User: The site is a helical surface on a WXG100 family type VII secretion target from Brachybacterium. How can a nanobody grip a mix of greasy and charged side chains without leaving polar groups stripped of water and unpaired?

Target sequence: MAFKGMNPEEGREVAQGVTEAGSQILELIDGVTQLVNSVEWVGPDYDAYRDEWNSFLSGPVAELVNGLEAKGKELTQHAEEQDVTSNQG

Starting nanobody, numbered sequentially: QVQLVESGGGLVQAGGSLRLSCAASGSIFSLYAGGWYRQAPGKQRELVATITSAGTTDYADSVKGRFTISRDNAKNTVYLQMNSLKPEDTAVYYCRHAPFVYSDYGAYWGQGTQVTVSS

Folding the sequences together gives this model.
Amino acid sequence: MAFKGMNPEEGREVAQGVTEAGSQILELIDGVTQLVNSVEWVGPDYDAYRDEWNSFLSGPVAELVNGLEAKGKELTQHAEEQDVTSNQG
Amino acid sequence: QVQLVESGGGLVQAGGSLRLSCAASGSIFSLYAGGWYRQAPGKQRELVATITSAGTTDYADSVKGRFTISRDNAKNTVYLQMNSLKPEDTAVYYCRHAPFVYSDYGAYWGQGTQVTVSS
């Protein structure tokens, strides 16, 4: 009989992989952010660049983080639903 | 490197309230999830409350309706408002700062603040 639904262990592995990948991305972004903040550059051009960098963090990067959190949670919830369904009956 | 400083603990009578604060250093605080855990003597550390970078909250059943987690990204701070305290809430409370709620990868922990609830 063909398997139906999701294998809960594989679902949780993918959820963990999502959060590990997201954390690694944030580590790299933090490293670059530290470089942006520490560069020896004074004046309105730097101020503008730093503002644009912060907008990048608060926009696209924040959207990625929120998306990865939501996707990881979805997979974890589906795995829990499969465990409950398999244990009923 | 991220450093976390908890404050706001102390001794309070049952039924009382305390507000814990966790101030974080770091350049991307707003992208991290916050959380509070607690550990009573002789027991394992347990989850109390979490808040995602988007502001979504979750609570342990034992504290729902009494505790509220919140965040202020301008101050790099996560708060835990604890109302209707009970003696069983007595523990060292630790804040956690991590990219994601359910992953210890990249997580930072505070040193803890004691909360004691007397009857």

Model: It has to match both shape and chemistry. The structures and binding effects here all come from computation, and none from experiment. Each trial makes substitutions in the nanobody's parent sequence, the best design so far.

User: The starting nanobody has no reliable placement on the target. Which direction does binding move with G34Y in CDR1 and A54S in CDR2?

Model: Upward, in the prediction, so both enter the parent sequence. S54 grazes target N66, while Y34 makes no lasting contact. These contacts explain little, and neither substitution can take sole credit.

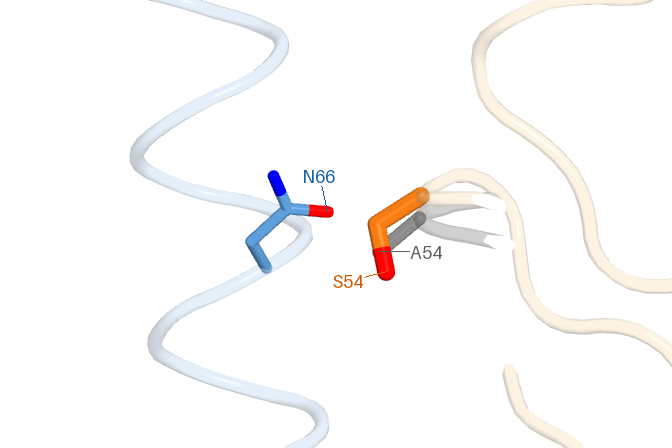
A54S near target N66, with the old side chain gray, the new one orange and target residues blue. Here and below, any dashes link polar atoms that lie close in one sampled model; the discussion ignores those that don't recur across predictions.

User: T52 in CDR2 rests against target E69. How would you describe the impact of T52S?

Model: Negligible for predicted binding, so T52 stays. Serine only brushes E69, and binder Y32 loses its packing on target D30. Threonine's methyl group seems to matter little.

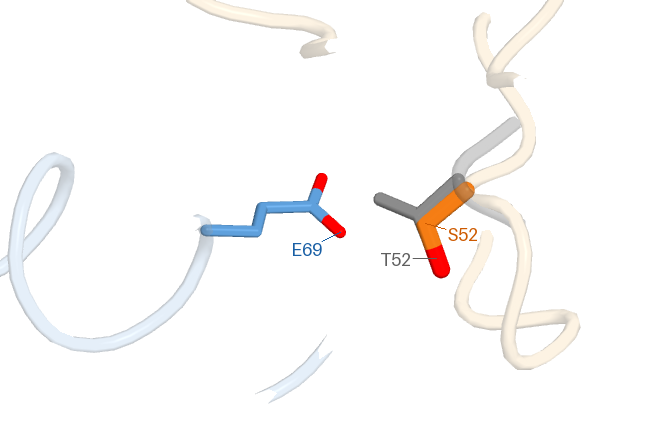
T52S beside target E69.

User: Y32 in CDR1 lies against target L26 and D30, hydrogen bonding to the latter, and P99 in CDR3 meets target S23. How does Y32K with P99E stack up against the parent sequence?

Model: Far behind in predicted binding, with no dependable placement. Losing the aromatic ring or proline's backbone constraint could be responsible.

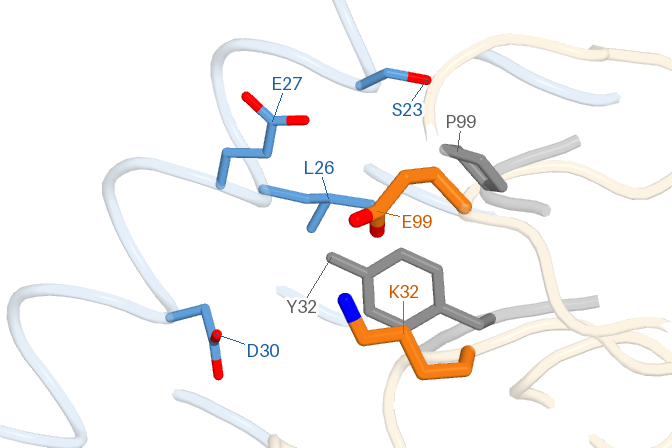
Y32K and P99E with target S23, L26, E27 and D30.

User: S27 in CDR1 just reaches target D30. Which way does binding go with S27I?

Model: Downward, as modelled. Isoleucine makes the same faint contact, so the contacts don't explain it. A greasy group may be poorly suited beside a carboxylate.

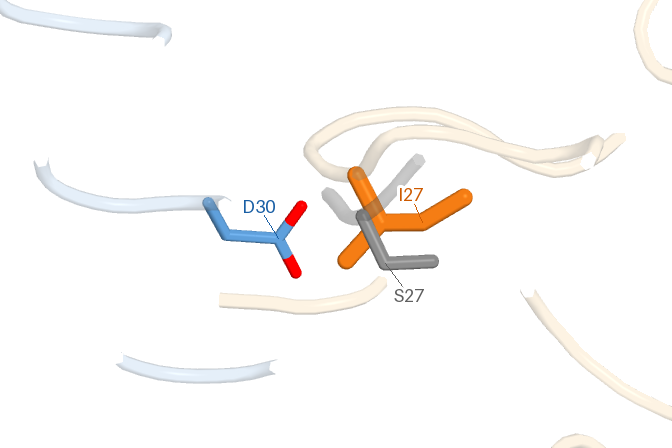
S27I near target D30.

User: With Y32 on target L26 and D30, and S54 grazing target N66, what is the impact of Y32L plus S54N?

Model: Negative, the prediction says, and the binding arrangement becomes uncertain. Leucine cannot hydrogen bond to D30, though S54N may also contribute.

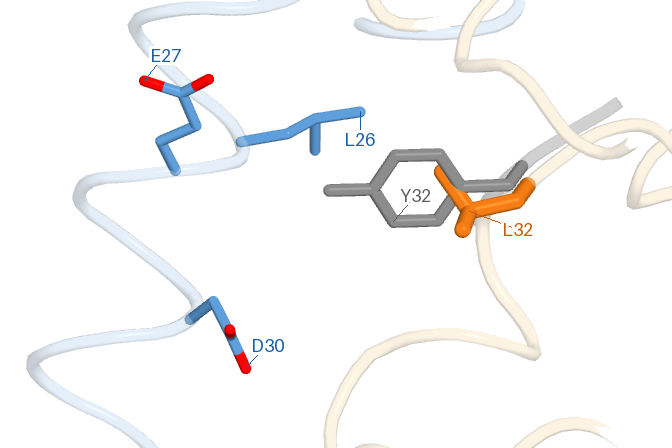
Y32L with target L26, E27 and D30.

User: L31 in CDR1 nestles against target L26, V61 and A62. Y105 in CDR3 covers target E20 and S23 and hydrogen bonds to Q24. How does L31T with Y105R compare?

Model: It is predicted to fall far behind, with no clear docking position. Threonine offers the hydrophobic patch less surface, and arginine replaces a flat ring with a flexible chain. Either could hurt.

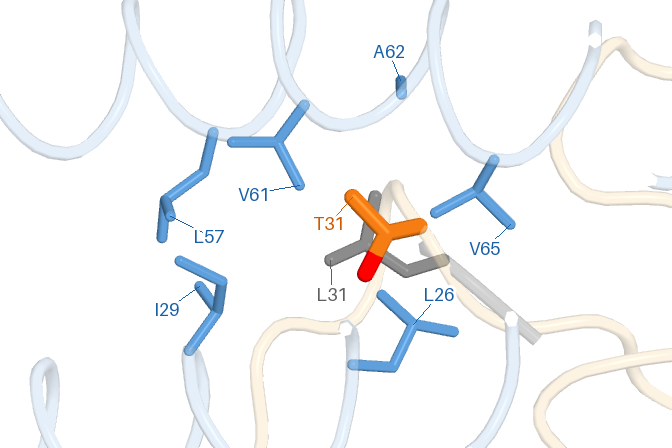
L31T with target L26, I29, L57, V61, A62 and V65.

User: S53 in CDR2 skims target V65, N66 and E69. Where does binding move if S53D accompanies Y32L, which replaces the tyrosine on target L26 and D30?

Model: Down, by the prediction, without a settled placement. Aspartate might repel E69. Both Y32L variants lose ground, which casts suspicion on leucine without isolating it.

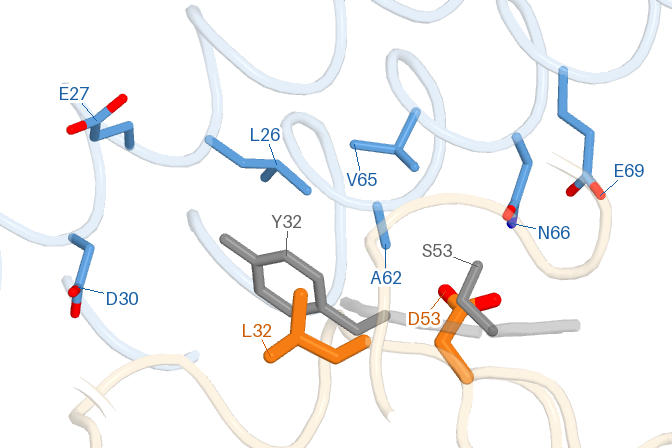
Y32L and S53D with target L26, D30, V65, N66 and E69.

User: S103 in CDR3 touches target T19 and hydrogen bonds to it. What effect does S103M have?

Model: Most likely a negative one on computed binding, and the complex is no longer well defined. Methionine lacks the hydroxyl and may be too bulky.

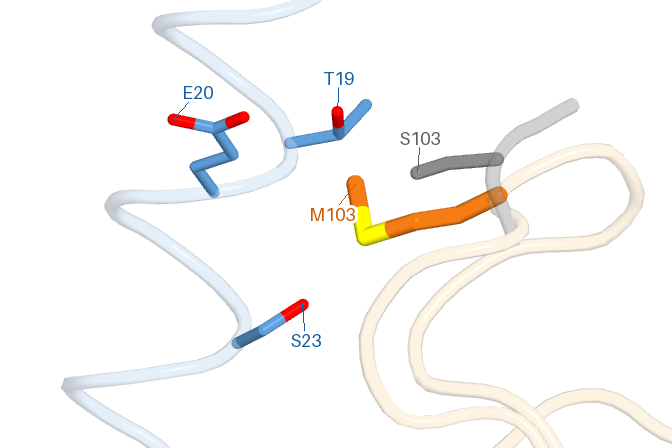
S103M laid onto the earlier design's pose, with target T19, E20 and S23.

User: Y32 still touches target L26 and hydrogen bonds to D30. How does Y32R stack up?

Model: Ahead in predicted binding, and it joins the parent sequence. Arginine keeps the L26 contact and forms a salt bridge with D30. In CDR3, F100 gains contact with target V65, and V101 settles against target E69 with a backbone hydrogen bond. Arginine's long stem and charged tip plausibly suit the neighboring greasy and acidic residues. Charge may not be the whole story, since lysine fares poorly, albeit alongside P99E.

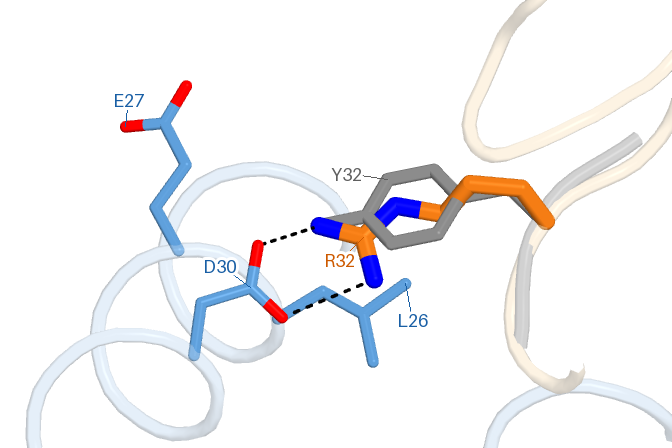
Y32R with target L26, E27 and D30.

User: L31 sits on target L26, V61 and A62. Y102 in CDR3 lies on target E69 and G72, hydrogen bonding to T19 and the L68 backbone. Which direction does binding take with L31F and Y102K?

Model: Steeply downward in the model, with no trustworthy placement. Phenylalanine may crowd leucine's patch, and lysine cannot reproduce tyrosine's ring and hydroxyl. Their effects can't be separated.

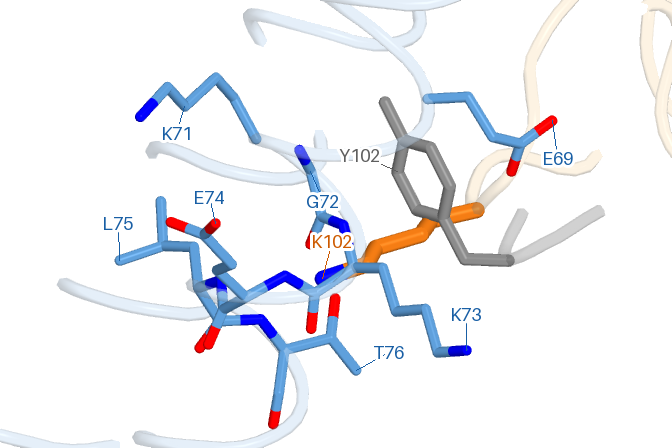
Y102K laid onto the earlier design's pose, with target E69, G72, K73 and T76.

User: V101 presses on target E69 and makes a backbone hydrogen bond with it. How would you describe the impact of V101A?

Model: Positive for predicted binding, so the parent sequence takes A101. The backbone bond survives without the packing, Y102 adds its own backbone bond to E69, and S54 rests against target N66. F100 loses its contact with target V65, and S103 eases off target T19. A smaller side chain probably lets the loop backbone fit better around E69.

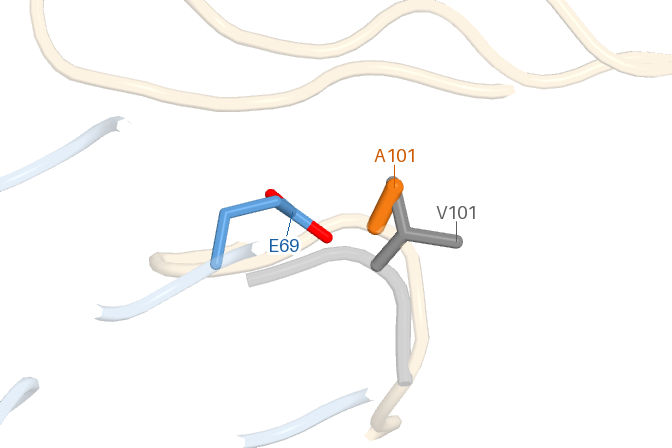
V101A beside target E69.

User: S103 now only brushes target T19. How does S103L compare with the parent sequence?

Model: Far behind, as computed. Leucine packs against T19 and F100 regains target V65, but Y102 loses its packing on T19, and S54 loses both packing and a hydrogen bond with target N66. As with methionine, hydrophobic bulk seems unwelcome here, perhaps because it shifts the loop.

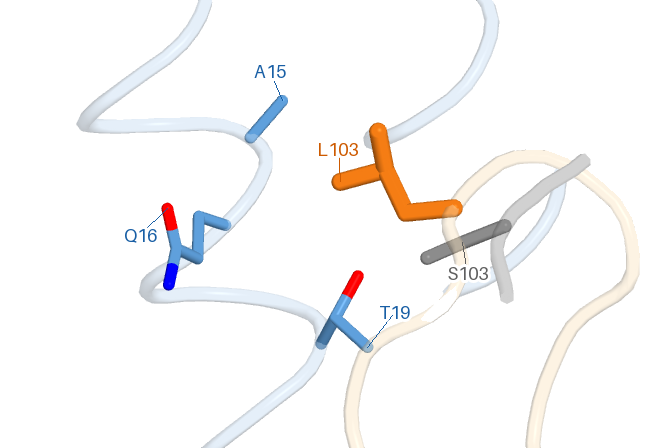
S103L with target A15, Q16 and T19.

User: S53 grazes target V65 and N66, and P99 rests on target S23. Which way does binding move with S53D and P99V?

Model: Sharply down in the prediction, and the nanobody docks differently. D53 hydrogen bonds to target S23, while V99 skims target L26 and N66. The added charge or the loss of proline's rigidity may disfavor the earlier arrangement.

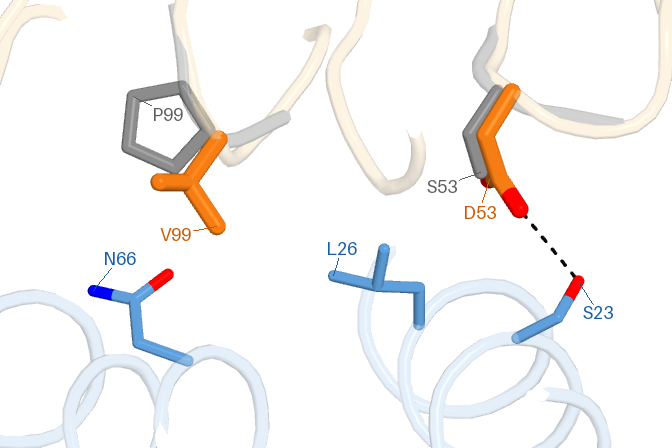
S53D and P99V with target S23, L26 and N66, the old binder laid onto the new pose.

User: S54 touches target N66 and hydrogen bonds to it. What is the impact of S54Y?

Model: Negligible, the model suggests, so S54 stays. Tyrosine lies against N66 without the hydrogen bond, and its broader surface may make up the difference.

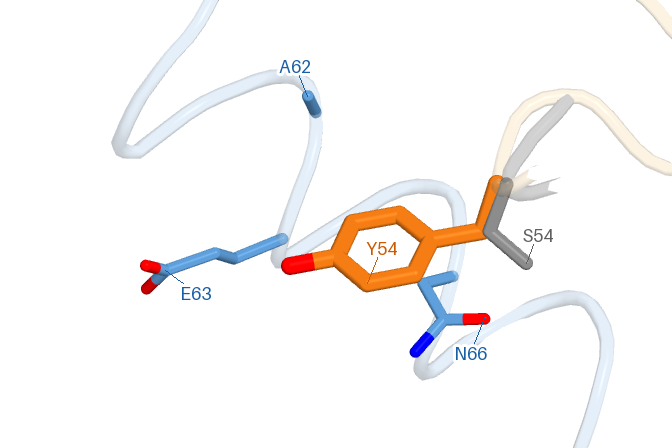
S54Y with target A62, E63 and N66.

User: R32 touches target L26 and pairs with D30, while Y105 spans target T19, E20 and S23. How does R32H with Y105G stack up?

Model: Far behind on predicted binding. Histidine keeps L26 but loses the salt bridge, and glycine hardly reaches S23. S54 lets go of target N66, and Y102 loses its hydrogen bond to T19. New contacts from binder S53, P99 and F100 apparently can't compensate, and either substitution could be costly.

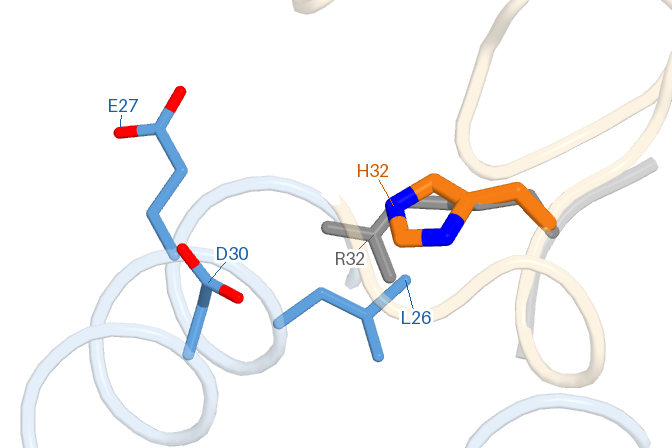
R32H with target L26, E27 and D30.

User: A101 has its backbone hydrogen bond to target E69. Where does binding move with A101S?

Model: Nowhere; the prediction stays about flat, and A101 remains. Serine adds a second bond to E69, and L31 gains target V65. However, Y102 loses its backbone bond to E69, S54 its packing on target N66, and Y105 its packing on target T19. The gains and losses seem to cancel.

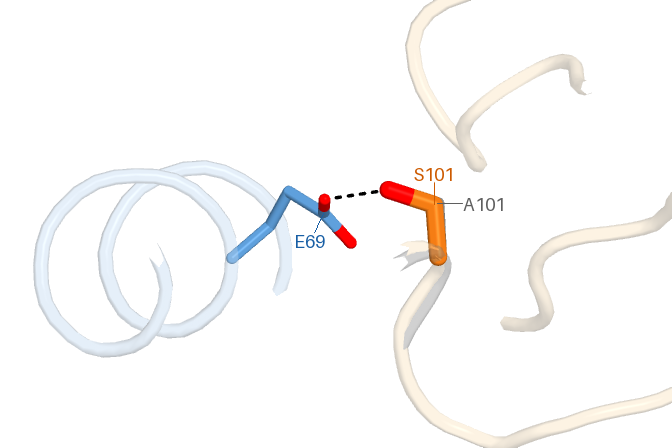
A101S beside target E69.

User: F100 lies against target G22, L68 and E69. What impact does F100I have?

Model: A strongly negative one on predicted binding, leaving no reliable placement. Glycine's missing side chain probably leaves a hollow that a flat ring fills better than branched isoleucine.

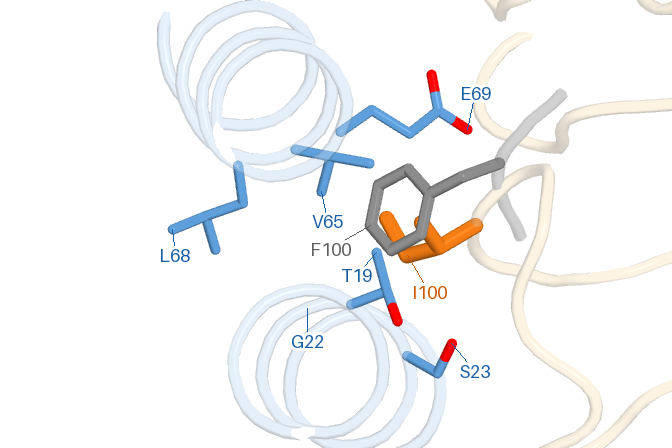
F100I with target G22, V65, L68 and E69.

User: Which design comes out best, and what does this target want?

Model: The best carries Y32R, G34Y, A54S and V101A. It is predicted to bind far better than the start, with a confidently modelled interface.

Final sequence: QVQLVESGGGLVQAGGSLRLSCAASGSIFSLRAYGWYRQAPGKQRELVATITSSGTTDYADSVKGRFTISRDNAKNTVYLQMNSLKPEDTAVYYCRHAPFAYSDYGAYWGQGTQVTVSS

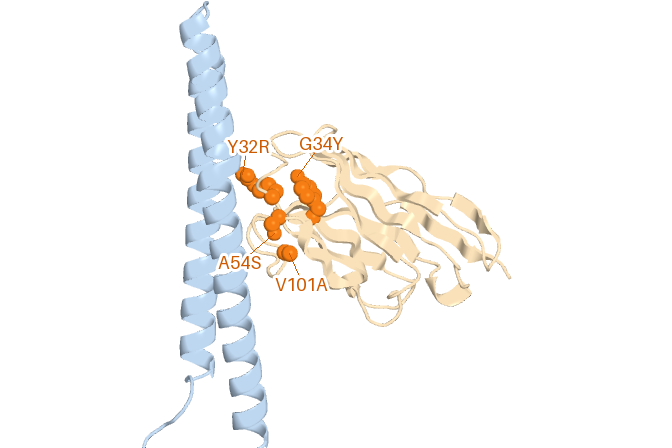
The whole final complex, target pale blue and binder pale orange, with side chains that differ from the start as orange spheres.

The predictions favor arginine at binder position 32, spanning target L26 and D30, an aromatic F100 over target G22 and L68, and a small residue at 101, whose backbone bonds to target E69. Alanine and serine serve about equally there.

In the model, binder I28 covers target I29, D30, T33 and L57, and L31 covers target V61 and A62. Binder P99, Y102 and Y105 line target T19 to S23, with Y102 also reaching E69, G72 and K73. These look worth keeping, although I28 is untested and the others change only in paired substitutions. Positions 52 and 54 tolerate some variation.

The predictions argue against hydrophobic bulk at 103, isoleucine at 27 or 100 and, less certainly, aspartate at 53.